User: How can a small helical binder grip a site that mixes hydrophobic side chains, acidic groups and exposed backbone? It has to cover the greasy parts without stranding the polar ones. The target is the Bacillaceae spore coat protein GerQ.

Target sequence: MQPSGGYLPPQGQPGQPMQPMQPGQLATAAPSPAAFLEQSYVENILRANRGKIATVYMTFTGQTQEQVFVGYIIGAGRDHIALKDVNSNKTYILLQIYLDYITFDEQITYPFPT

Starting binder: NRIIEAQNEALMQLAVQQKLGYIADLRRLLAELRREGASEGAIRRVEDAIEGQKGRIRRTRAAIERRRQ

Co-folded model of the target and the binder:
């Protein structure tokens, strides 16, 4: 009937205003819903779309200039993205902590239920 | 075209959520380091990391706004 809402805040993260998940999820043994979703969204989306070309925007520590990487998705893990550069034989291992955002020029497979 | 632009805006909003999550984690780490009496260098590195993530959020939100225009 009532889930374990007594030790699960309704929003989970009052300081995280735009969470992708709603209060109905249980986070008893998991990190905050925002952290869990953010850490898995890049990995899951990229793994579902291997072989597609992604445009990856990054800013490295101490820099203000955005760097742009365009490549075929080889894979992704919790903390990185693997891209094969479209214009060279290079493969980039890009750390997600430097990631600004990713775009595609084609429709992608979205592996999450809403 | 409109479908792809909506998809890309959704992906950019998810990237913002990721950075907000990183900041929440870094703030928890910062509080723990301060309570344990960690060095000024360790504290400063975490503070700088938080500011870095705020910068990524600002750039991403600006990019969303530019694409809407």
């Amino acid at each position: 009937m009532q889930p374990s809402g007594g030790y699960l805040p309704p929003q989970g993260q009052p300081g995280q205003p735009m969470q992708p998940m709603q209060p109905g999820q249980l986070a008893t043994a998991a990190p905050s819903p925002a952290a869990f979703l953010e850490q898995s969204y890049v990995e899951n989306i990229l793994r579902a779309n291997r072989g597609k070309i992604a445009t990856v925007y990054m800013t490295f520590t101490g820099q203000t200039q955005e760097q742009v990487f365009v490549g075929y998705i080889i894979g992704a893990g919790r903390d990185h993205i693997a891209l094969k550069d479209v214009n060279s034989n290079k493969t980039y291992i890009l750390l997600q902590i430097y990631l600004d955002y990713i775009t595609f020029d084609e429709q992608i497979t979205y592996p999450f239920p809403t | 075209n409109r479908i792809i632009e909506a998809q890309n805006e959704a992906l950019m909003q998810l990237a913002v959520q990721q950075k907000l999550g990183y900041i929440a984690d870094l703030r928890r780490l910062l509080a723990e380091l301060r309570r344990e009496g960690a060095s000024e260098g360790a504290i400063r590195r975490v503070e700088d990391a938080i500011e870095g993530q705020k910068g990524r959020i600002r750039r991403t939100r600006a990019a969303i706004e530019r694409r809407r225009q």

Advisor: All structures and outcomes here are computed predictions, with no binding measured. The binder's first helix lays I4, L11 and L14 against the target, while Q7, N8 and K19 hydrogen-bond to target backbone. On the second helix, R56 and R59 form salt bridges with target D100. Each design is compared with the template, the best binder so far. Residues belong to the binder unless marked as the target's.

User: What happens with I4K and K19R?

Advisor: The pair is predicted to weaken binding greatly. K4 stays against target D105 and E106, adding a backbone hydrogen bond, and R19 reaches the backbone of target Q96 as well as L99. However, the binder shifts, and Q18 and Q53 lose their hydrogen bonds, which may outweigh the gains.

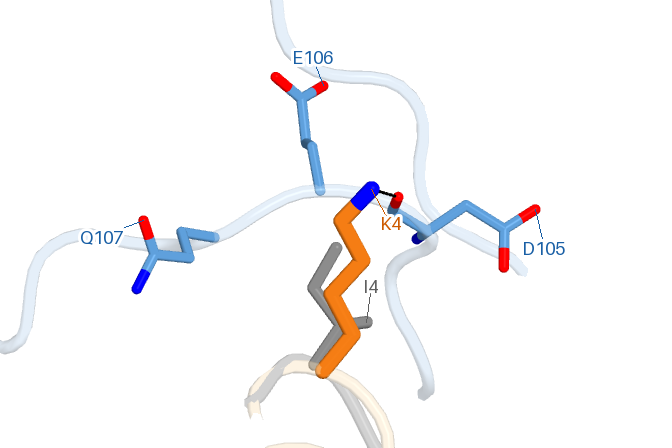
I4K beside target D105, E106 and Q107, with the old side chain gray, the new one orange and target residues blue. These views use one predicted model apiece and draw its polar contacts as dashes; some don't hold up in repeat predictions, and the text doesn't count them.

User: How about I3V with L14M?

Advisor: Predicted binding is essentially unchanged. Although the pose moves, these first-helix positions still meet target Q107 and Y41 respectively, so similar hydrophobic groups seem to do the same job. The starting binder remains the template.

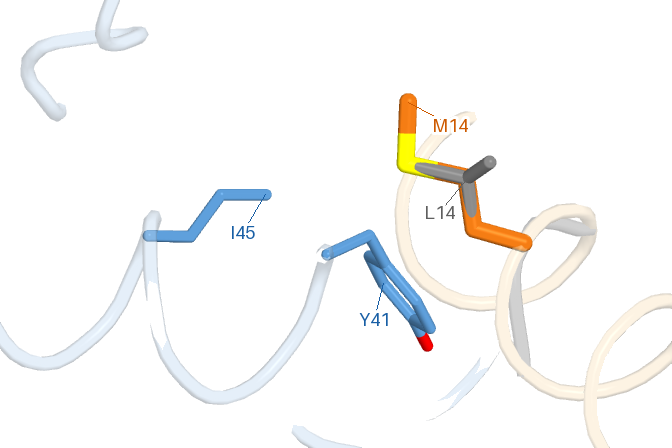
L14M near target Y41 and I45.

User: And Q17R, K19H and L20K?

Advisor: This set is computed to be neutral and is not kept. H19 preserves lysine's hydrogen bond to the backbone of target L99 and adds one to that of target D100. Position 17 only grazes the target, and position 20 has no lasting contact before or after.

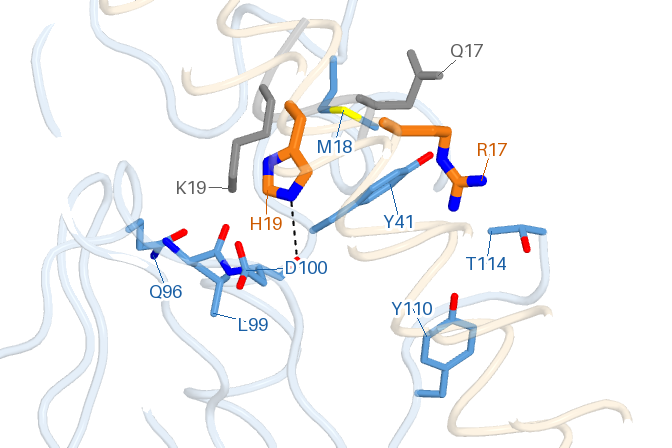
Q17R and K19H with target Y41, Q96, L99 and D100.

User: What do two tyrosines, Q17Y and T60Y, do?

Advisor: They are computed to be highly unfavorable. Y17 settles against target E38, while Y60 keeps threonine's contact with target Y101 and adds hydrogen bonds to target L99 and D100. The binder moves and R56 loses its packing against target D100, so the larger ring may crowd that area.

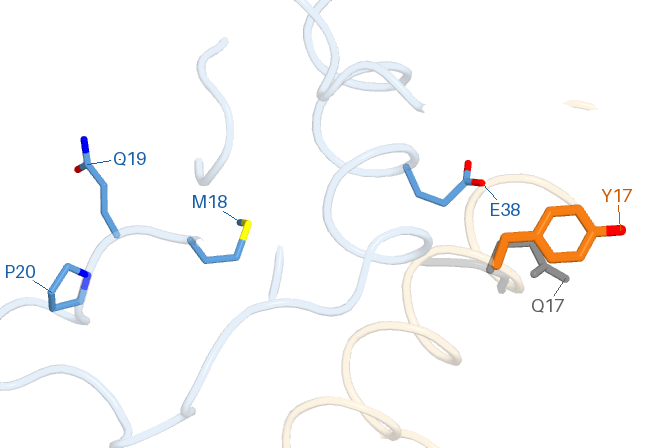
Q17Y near target P20 and E38.

User: What comes of L11M, L14E and L20A?

Advisor: These mutations are predicted to weaken binding. Position 11 leaves target F104 and I108 for target Y41 and I45. E14 stays on target Y41, but a carboxylate probably suits that ring less than leucine does. Position 20 remains out of contact.

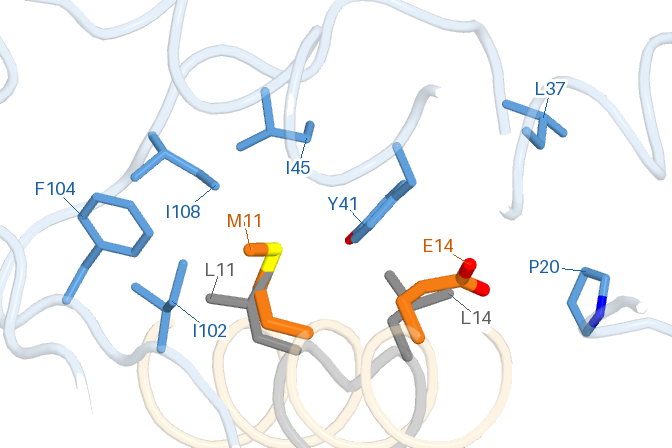
L11M and L14E among target Y41, I45, F104 and I108.

User: How does a design with A15L, Q18V and A63E fare?

Advisor: It is predicted to strengthen binding and becomes the template. Where alanine touched only target Y101, L15 also reaches target V42 and L99. V18 gives up a hydrogen bond to target Q96 to rest against target E38 and Q39, and position 63 stays on target Y101. Broader hydrophobic coverage in the shifted pose is a plausible cause, though no single mutation can take the credit.

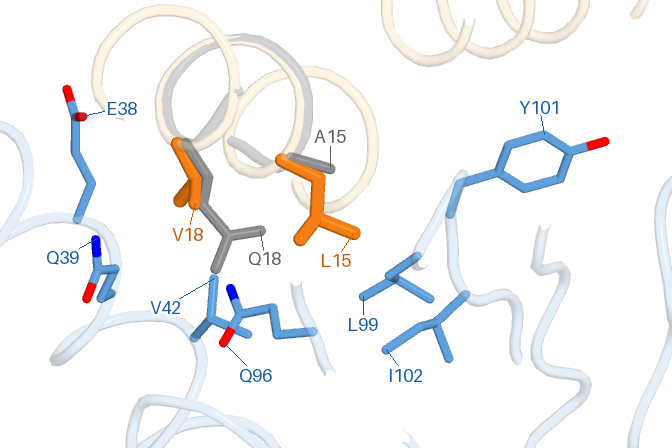
A15L and Q18V with target E38, Q39, V42, L99 and Y101.

User: What about R45N and R59E on the second helix?

Advisor: That combination is computed to be very unfavorable. R59 had a salt bridge to target D100, a hydrogen bond to target T59 and contact with target E66, whereas E59 merely brushes target Y101. Position 45 is off the interface, so charge reversal beside acidic groups is the likelier cause.

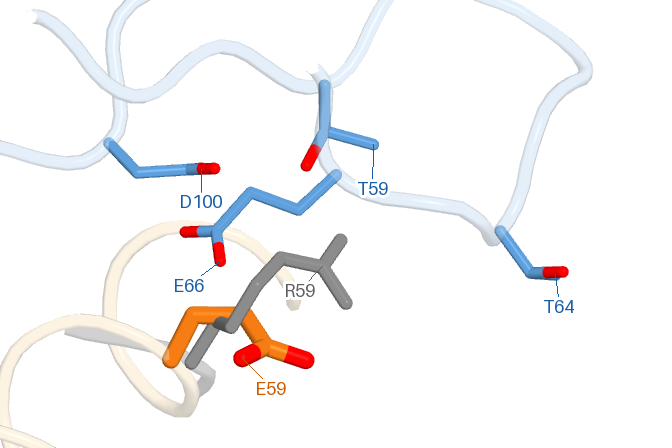
R59E near target T59, E66 and D100.

User: Suppose the mutations are K19R, R28N and R59V?

Advisor: They are predicted to weaken binding sharply. V59 touches target D100 but cannot replace arginine's salt bridge or hydrogen bond. R19 moves a backbone bond from target D100 to target Q96, which may also contribute. Neither residue at position 28 holds a steady contact.

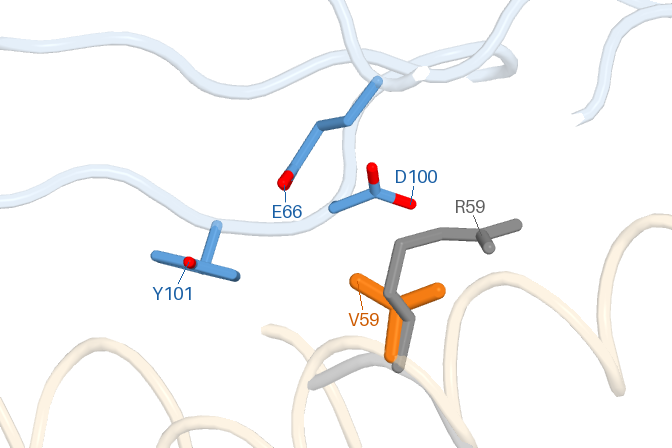
R59V beside target E66, D100 and Y101.

User: What if Q17R accompanies the reversions V18Q and E63A?

Advisor: The computed effect is negligible, so the template stands. Position 17 turns its contact with target E38 into a salt bridge, Q18 trades valine's packing for the bond to target Q96, and A63 still meets target Y101. The gains and losses may simply cancel.

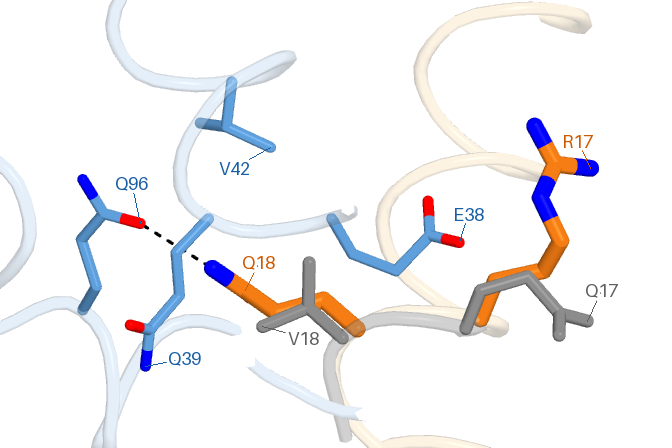
Q17R and V18Q with target E38, Q39 and Q96.

User: And V18A with E63N?

Advisor: This design is computed to be unfavorable. The smaller A18 keeps target E38 but no longer reaches target Q39. N63 adds a hydrogen bond to target Y101, apparently without making up for the thinner packing.

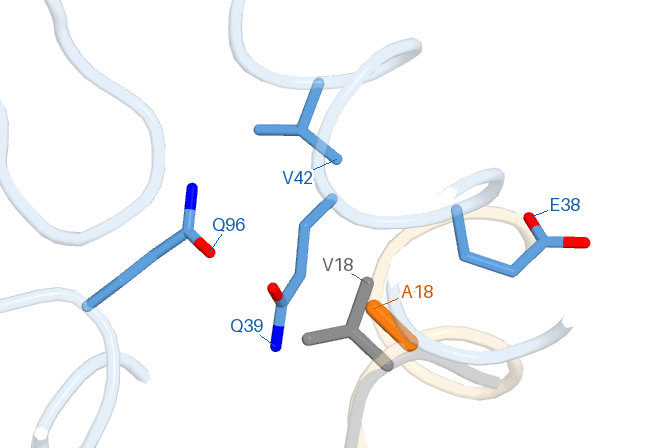
V18A near target E38, Q39 and V42.

User: Where do Q7S, L15A and D25N lead?

Advisor: They leave predicted binding about level and are not adopted. S7 and N25 lose hydrogen bonds to the backbone of target I108 and S32 respectively, and A15 lets go of target V42 and L99. New contacts from L11 to target I45 and I108 may compensate. L15 is apparently dispensable in this setting.

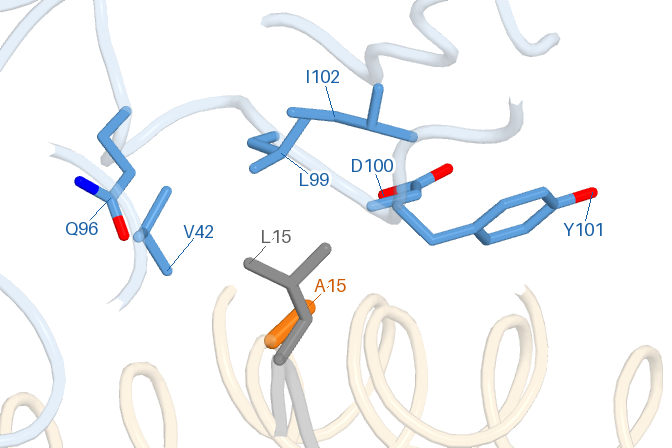
L15A among target V42, L99 and Y101.

User: What is the effect of Q17L, Q53H and E63M?

Advisor: Little change is predicted, and the template stays. H53 leans on target I97 where glutamine bonded to its backbone. L17 and M63 keep their neighbors, target E38 and Y101, suggesting that those contacts do not require polar side chains.

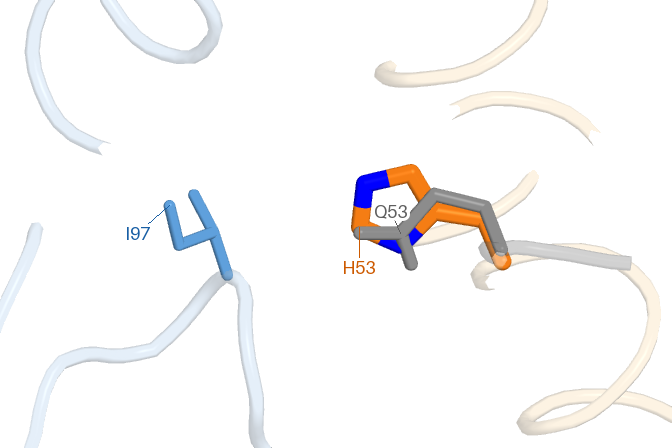
Q53H next to target I97.

User: How do E32D and R56Q compare with the template?

Advisor: They are computed to be strongly unfavorable. Position 32 has no stable contact, and Q56 still bonds to the backbone of target T59 and Y98, even adding target I97, so these contacts don't explain the drop. Removing a positive charge near target D100 may matter, and in the altered pose K19 loses its hold on that residue.

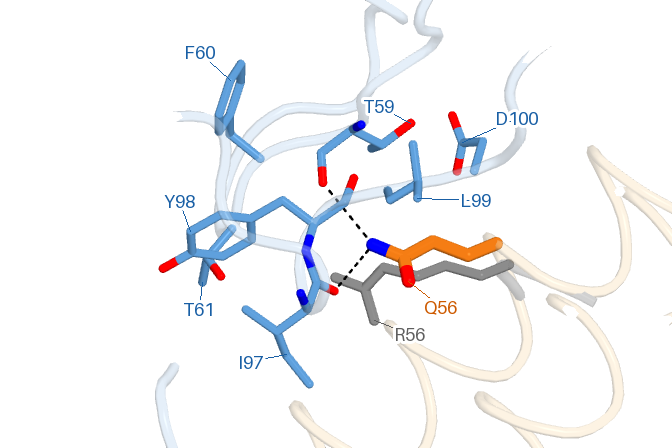
R56Q with target T59, I97, Y98 and D100.

User: What about I4H and A42T?

Advisor: Together they are predicted to weaken binding. H4 retains target D105 and E106 but loses target Q107, while position 42 lies away from the interface. An aliphatic side chain may fit this stretch better than a polar ring.

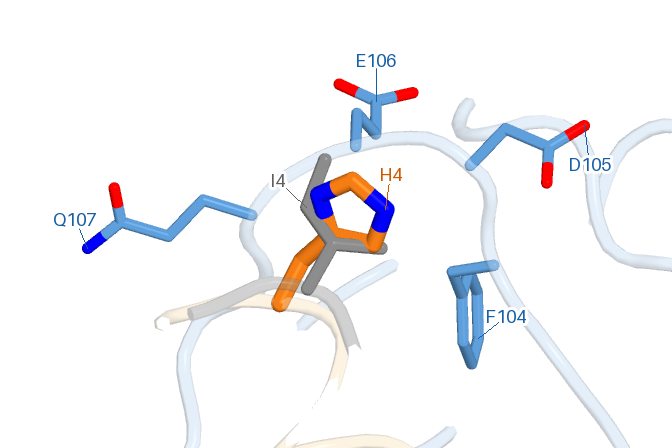
I4H beside target D105, E106 and Q107.

User: What happens with K19H and Y22R?

Advisor: The pair is computed to be favorable, and both mutations enter the template. H19 keeps the backbone bond to target D100 but drops the one to target L99. R22 replaces tyrosine's contact with target I97 by a hydrogen bond to the backbone of target Q96, a natural role for a long donor. Further along the helix, L26 and L29 now meet target T28 and A29. K19H appeared earlier in a neutral design, which hints at R22 without isolating it.

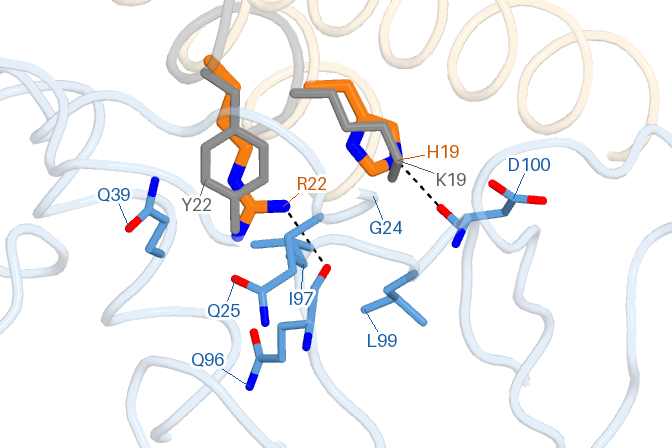
K19H and Y22R with target Q96, I97, L99 and D100.

User: And R59H with E63F?

Advisor: This design is predicted to weaken binding. H59 hydrogen-bonds to target T59 and D100, but the salt bridge is gone, as expected for a mostly uncharged histidine. F63 extends from target Y101 to target T103, which R67 stops touching. The missing charge would fit the other replacements of R59.

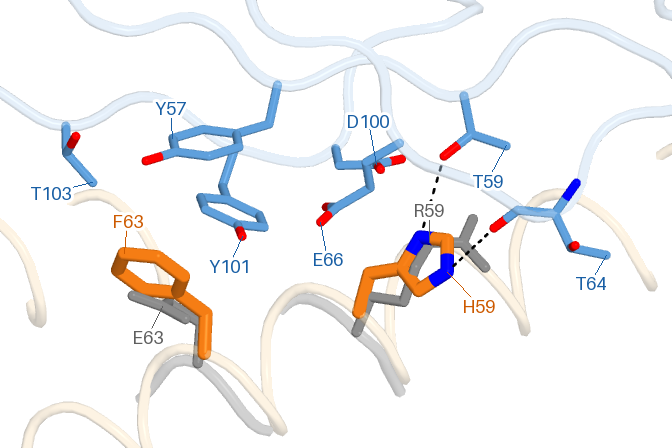
R59H and E63F near target T59, D100, Y101 and T103.

User: How do L26V, R28M and E63D turn out?

Advisor: They are computed to be unfavorable. V26 loses contact with target T28, and M28 lacks the hydrogen bond that R28 makes to the backbone of target A30 in this template. D63 bonds to target Y101 but sits near the like charge of target E66. Any of these could contribute.

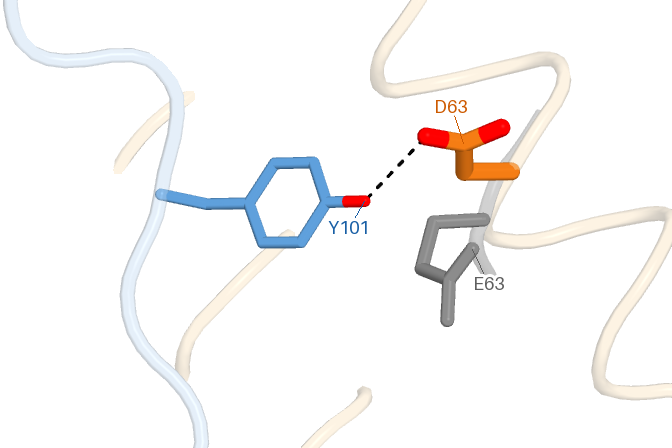
E63D beside target Y101.

User: What if V18Q and H19K restore two starting residues?

Advisor: The reversions are predicted to weaken binding. Q18 regains its hydrogen bond to target Q96, and K19 its bond to the backbone of target L99. Meanwhile R22 loses its bond to target Q96 and L26 leaves target T28, so the value of these residues seems to depend on their neighbors.

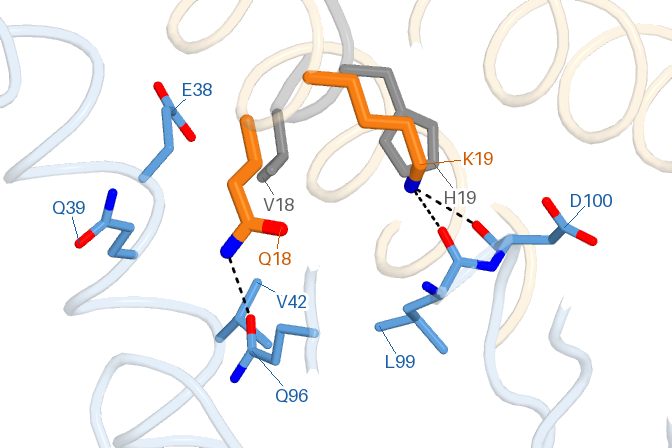
V18Q and H19K with target Q39, Q96, L99 and D100.

User: What do I4V and R66F do?

Advisor: They are computed to make no appreciable difference and are not carried forward. V4 covers target D105, E106 and Q107 just as isoleucine does, consistent with a branched aliphatic group being enough. Position 66 stays clear of the target.

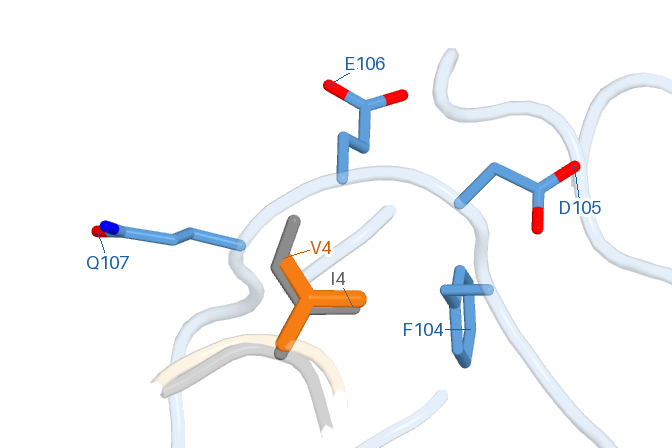
I4V against target D105, E106 and Q107.

User: Which design is best overall?

Advisor: It is the template carrying A15L, Q18V, K19H, Y22R and A63E. Together these mutations are predicted to strengthen binding greatly over the start, and the interface is modelled with confidence.

Final binder: NRIIEAQNEALMQLLVQVHLGRIADLRRLLAELRREGASEGAIRRVEDAIEGQKGRIRRTRAEIERRRQ

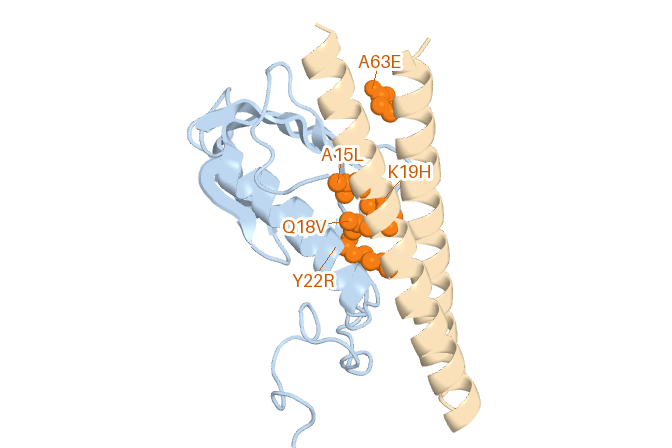
The final complex, with the target pale blue, the binder pale orange and the mutated side chains as orange spheres.

User: So what does this target want from a binder?

Advisor: The predictions favor a nonpolar face on the first helix, with hydrogen-bond donors alongside it. That means isoleucine or valine at position 4, leucine at 11 against target I102 and F104, and leucine or methionine at 14 against target Y41. L15 and V18 extend this face, though each can be replaced in some settings. N8, H19, R22 and R28 engage the backbone of target F104, D100, Q96 and A30.

On the second helix, the predictions favor arginines at 56 and 59, beside target D100. Every design replacing either is computed to be unfavorable, although each also carries other mutations. Position 63, on target Y101, is more permissive, accepting glutamate, alanine or methionine.

With the same caution about combined mutations, the predictions argue against lysine or histidine at 4, glutamate at 14, alanine at 18, arginine at 19 and the tyrosine pair at 17 and 60. Extra hydrogen bonds alone are a poor guide, since several designs gain them while disturbing contacts elsewhere and are predicted to bind more weakly.